User: The target is an SsrA-binding protein from the Patescibacteria group: MRIENKRAKFDYEVAETFEAGLILTGGEVKSIKAGQVNLTGARIIEKNGRLFVVGMSVPRYQFATDSEYDPGRIRELLFHKKEVTSILSKKQAHGLTLVALSAYNKGDLIKLEIGLVRGKKKYEKREQMKKRDEELALARRLKK

The starting nanobody, numbered sequentially, is: EVQLVESGGGLVQAGGSLRLSCVASGINIAEEYMAWYRQPPGNERDWVATIFEDIINYADSVKGRFTVSRDNAKNTLYLQMNSLEPEDTATYYCWDQFNKIWGQGTLVTVSS

Where do they meet?

Expert: The site spans target strand residues R43, I45, K47, F52, V54 and E76, with R50 nearby, and the S67–I74 loop. Nanobody aromatics cover its hydrophobic patches, while acidic residues pair with R43 and K47. All structures and outcomes here are computed, not measured. Each round is compared with the parent, the best design so far.

User: Claim: the D54→P variant and the parent are predicted to bind about equally. True or false?

Expert: False; predicted binding is worse. D54, in CDR2, forms a salt bridge with target R43, and the variant has no reliable pose. Proline removes the charge, but its rigid backbone may also distort the loop.

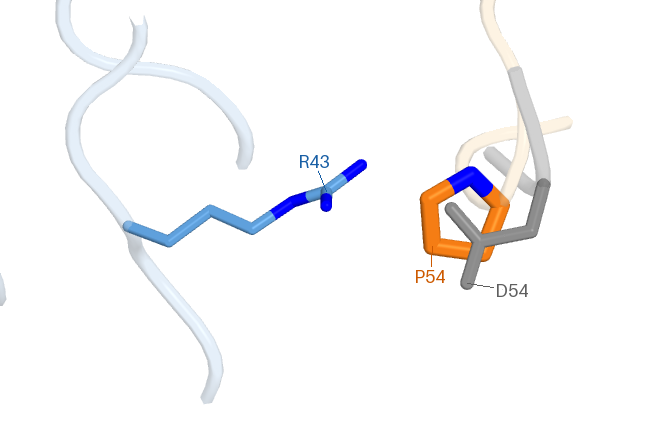
D54→P overlaid on the parent's pose near target R43, with the old side chain gray, the new one orange and target residues blue. Dashes in these pictures mark polar contacts in a single prediction; some don't hold up in repeat predictions, and the text doesn't count them.

User: Is Y33→E predicted to bind better, worse or the same?

Expert: Far worse. Y33, in CDR1, hydrogen-bonds to target D70 and lies against I74. The variant finds no convincing placement, perhaps because glutamate loses the ring and brings negative charge near D70.

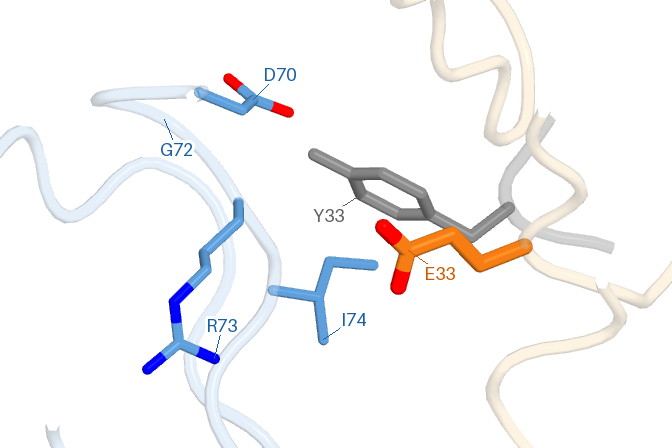
Y33→E beside target D70, G72, R73 and I74.

User: With E31→Q, is the binder expected to become less sticky?

Expert: No, about equally sticky in the prediction. Both side chains only graze target K47, so this CDR1 charge seems to contribute little.

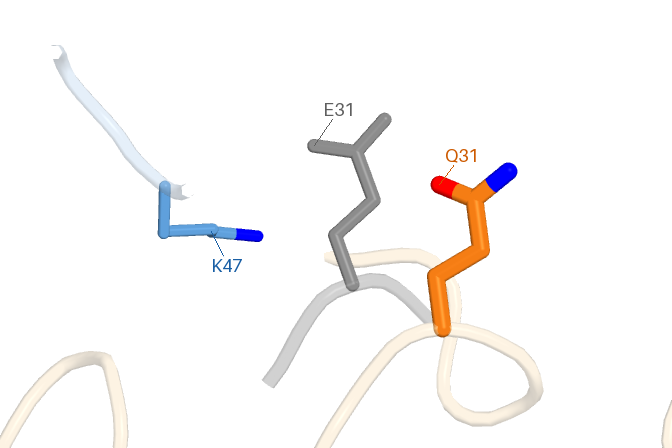
E31→Q near target K47.

User: With E32→W, would the modelled complex be more or less stable?

Expert: Less stable. E32, in CDR1, makes a salt bridge with target K47. Tryptophan rests against that lysine instead, which apparently does not make up for the lost charge pairing.

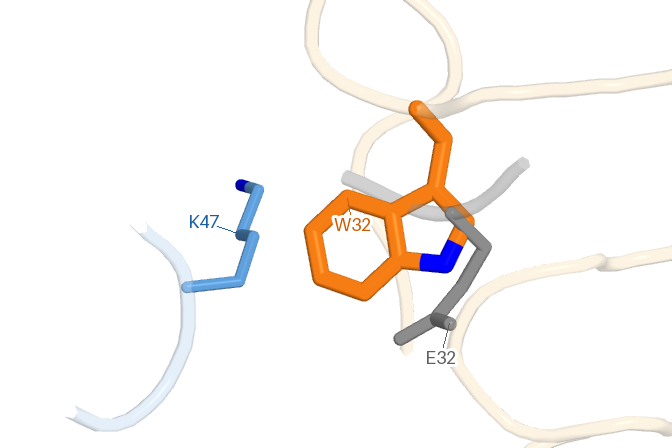
E32→W beside target K47.

User: True or false: Y33→L leaves predicted binding about equal.

Expert: False; it is predicted to be far worse, with no dependable pose. Leucine could suit target I74 but cannot replace tyrosine's hydrogen bond to D70, suggesting that hydrophobicity alone is insufficient.

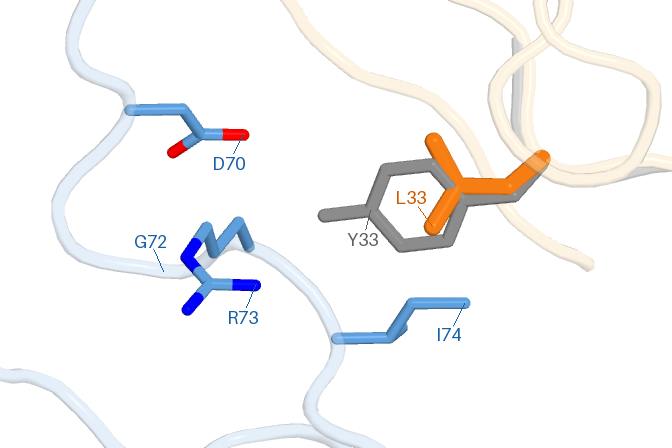
Y33→L overlaid on the parent's pose near target D70, G72, R73 and I74.

User: How does predicted binding compare for E32→Q + Y33→D?

Expert: It is far worse, and the pose is uncertain. Glutamine removes the charge facing target K47, while aspartate removes the ring against I74. Their effects cannot be separated, though the earlier Y33 results suggest that losing tyrosine could suffice.

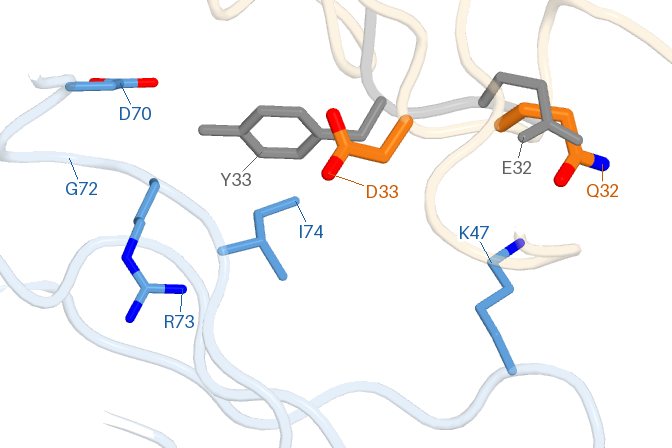
E32→Q + Y33→D near target K47, D70 and I74.

User: Does Y33→I lower the expected stickiness?

Expert: Yes, predicted stickiness falls sharply, with no trustworthy pose. Branched isoleucine lacks the flat ring and hydroxyl that probably let tyrosine engage target I74 and D70 together.

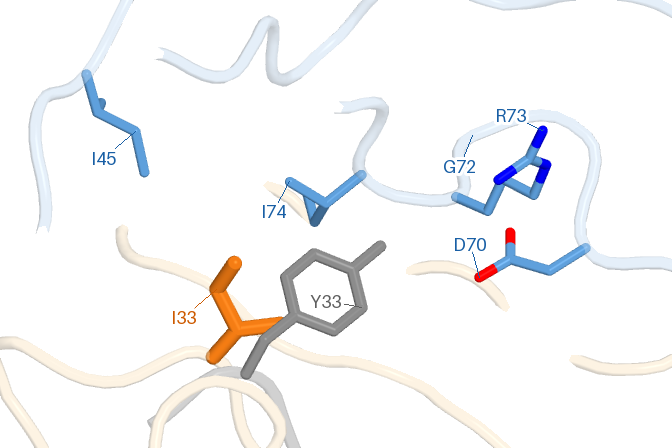
Y33→I near target I45, D70 and I74.

User: Would E31→D make the predicted complex more or less stable?

Expert: About equally stable. The shorter acid still only brushes target K47, consistent with a peripheral side chain. The starting design remains the parent.

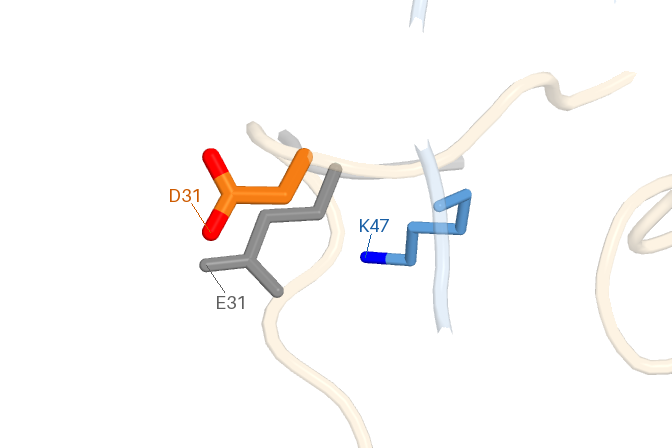
E31→D near target K47.

User: Claim: F98→I and the parent have about equal predicted affinity. True or false?

Expert: False; the variant is predicted to bind better and becomes the parent. In CDR3, F98 touches target I45, K47, F52 and I74. Isoleucine keeps all but I45 and gains a backbone hydrogen bond to R50, perhaps because its smaller size lets the loop settle closer. The gain comes despite binder Y33 losing its bond to D70 and binder D54 its salt bridge with R43.

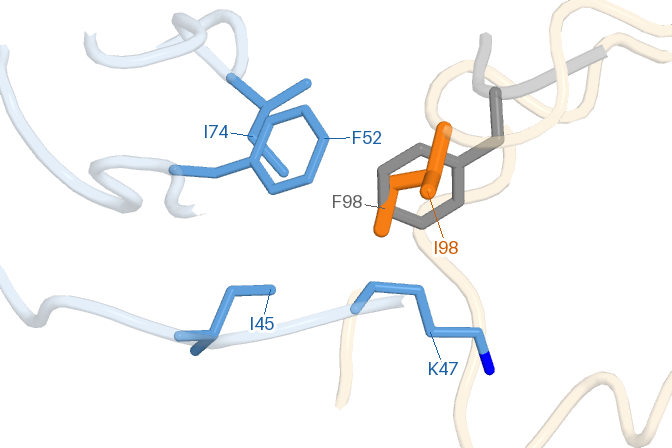
F98→I among target I45, K47, F52 and I74.

User: Is N57→R better, worse or the same for predicted binding?

Expert: Better, and it is carried forward. N57, in CDR2, has no persistent target contact. Arginine forms a salt bridge with target D70, lies against G72 and hydrogen-bonds to its backbone. Its reach and positive charge seem well matched to this acidic loop.

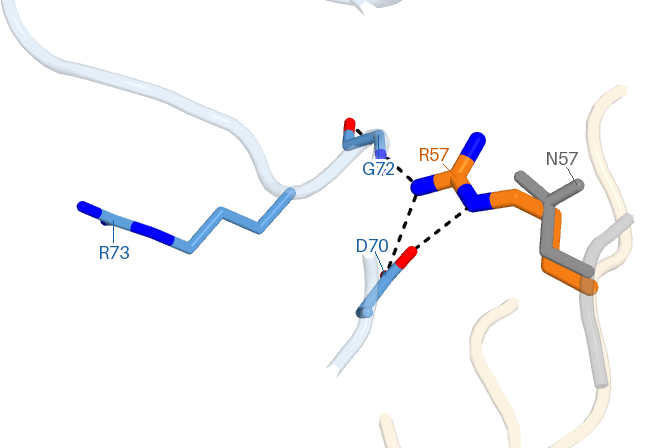
N57→R beside target D70, G72 and R73.

User: With Y33→N + R57→Y, does predicted stickiness drop?

Expert: Yes, greatly, and the modelled pose shifts. In this parent, Y33 hydrogen-bonds to the backbones of target G72 and I74 and rests on I74; asparagine keeps only the G72 bond. Y57 loses the D70 salt bridge, instead contacting target G55, S57 and G72. New framework bonds to target S67 and E68 apparently fail to compensate. Either replacement could be responsible.

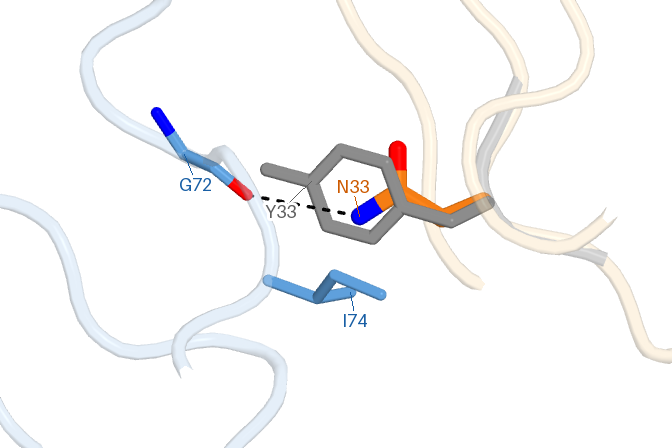
Y33→N near target G72 and I74, with the parent overlaid on the new pose.

User: With A30→S + I98→F, is the computed complex more or less stable?

Expert: Less stable. CDR1 position 30 makes no lasting contact either way. Phenylalanine regains target I45 but loses the backbone bond to R50, and binder Y33 loses its bond to G72. This agrees with the earlier preference for isoleucine, although serine's effect is not isolated.

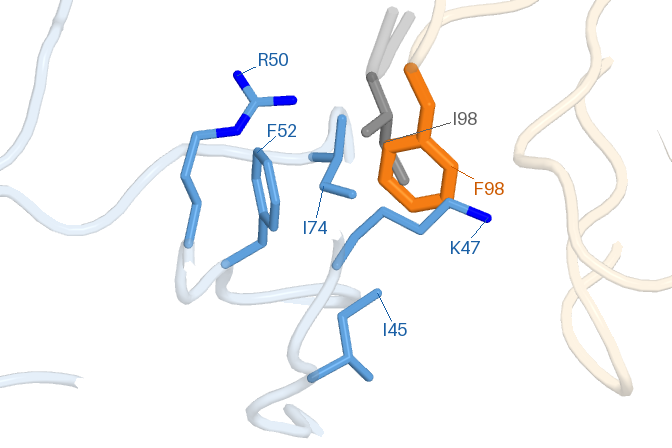
I98→F among target I45, K47, R50, F52 and I74.

User: True or false: R57→K binds about as well as the parent in the prediction.

Expert: False; predicted binding is far worse. Lysine keeps the charge but holds neither target D70 nor G72, and contacts elsewhere rearrange. Arginine's broad guanidinium group, which can donate hydrogen bonds in several directions, probably matters beyond its charge.

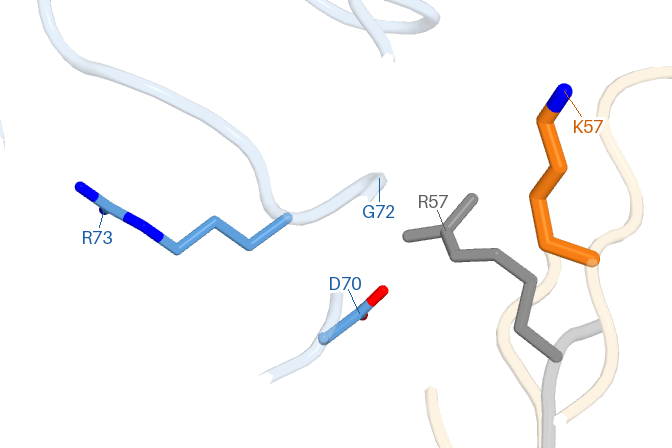
R57→K near target D70, G72 and R73.

User: Is predicted binding better, worse or the same with I98→G?

Expert: Far worse, with no credible pose. Glycine removes the side chain nestled against target K47, F52 and I74, and may also loosen CDR3.

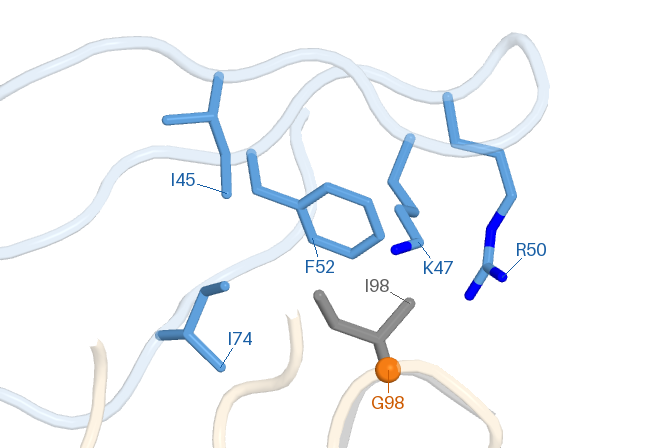
I98→G overlaid on the parent's pose near target K47, R50, F52 and I74.

User: Is the binder predicted to be less sticky with F52→D + D54→E?

Expert: No, stickier, so this becomes the parent. In CDR2, binder F52 covers target I45 and V54, whereas aspartate only skims G72 and I74. D54 had just a glancing contact with R43, and glutamate has no steady one. These contacts do not explain the gain, but rearrangement nearby might. Binder Y33 gives up its backbone partners and reaches target I45, while binder E31 and Q97 gain backbone-mediated hydrogen bonds to K47 and I74, respectively. Neither replacement can be credited alone.

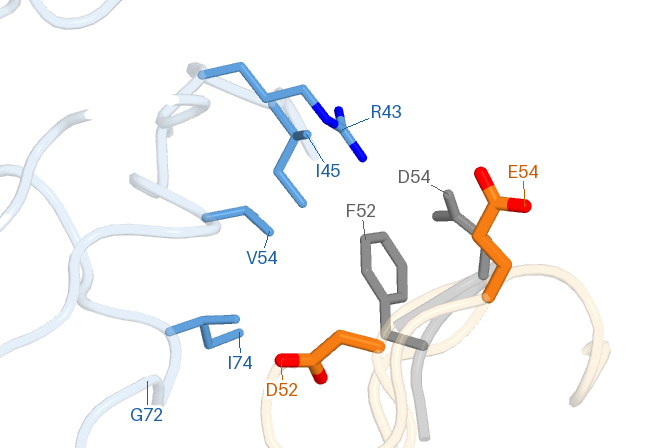
F52→D + D54→E near target R43, I45, V54, G72 and I74.

User: Would A59→Y leave the modelled complex more or less stable?

Expert: About equally stable, so the parent stays. Both residues at this CDR2 position touch target E68. Tyrosine adds a hydrogen bond to it, but binder W47 and S61 lose their E68 contacts, which may cancel the benefit.

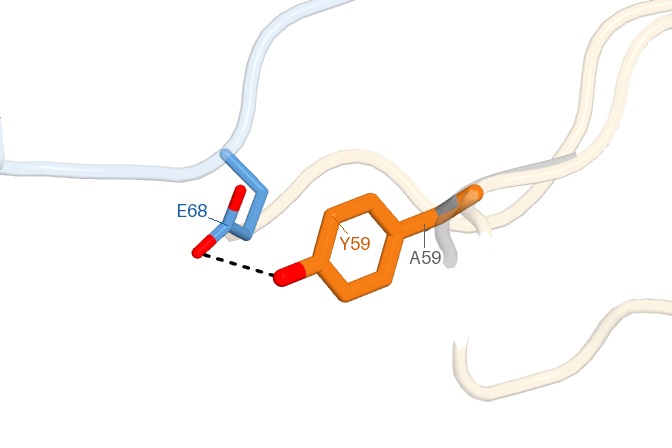
A59→Y beside target E68.

User: Which design is best overall?

Expert: The one carrying F52→D + D54→E + N57→R + F98→I. It has a confidently modelled interface and is predicted to bind far better than the start.

Its sequence is: EVQLVESGGGLVQAGGSLRLSCVASGINIAEEYMAWYRQPPGNERDWVATIDEEIIRYADSVKGRFTVSRDNAKNTLYLQMNSLEPEDTATYYCWDQINKIWGQGTLVTVSS

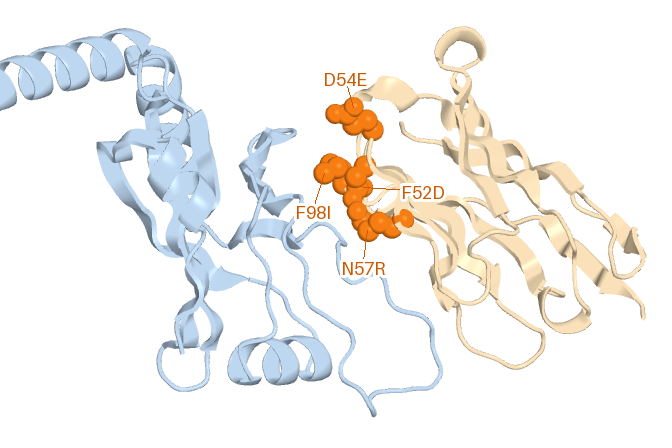
The final complex, with the target pale blue, the binder pale orange and side chains that differ from the start as orange spheres.

User: What does this target want from a binder?

Expert: The predictions favor tyrosine at binder position 33, covering target I45, V54 and I74; arginine at 57, engaging D70 and G72; and isoleucine at 98, against K47, F52 and I74, with its backbone bonded to R50. They also favor D52 and E54 as a pair.

Other binder residues support these, though their chemistry is untested. Framework W47 lines the target's E68–P71 stretch, D46 and S61 hydrogen-bond to E68, and T50 to D70. Q97 holds target I74, and salt bridges join binder E53 to R43 and binder K100 to E76.

On the binder, positions 31 and 59 tolerate the replacements tried. The predictions argue against acidic or aliphatic residues at 33, lysine at 57, glycine or phenylalanine at 98, proline at 54 and tryptophan at 32.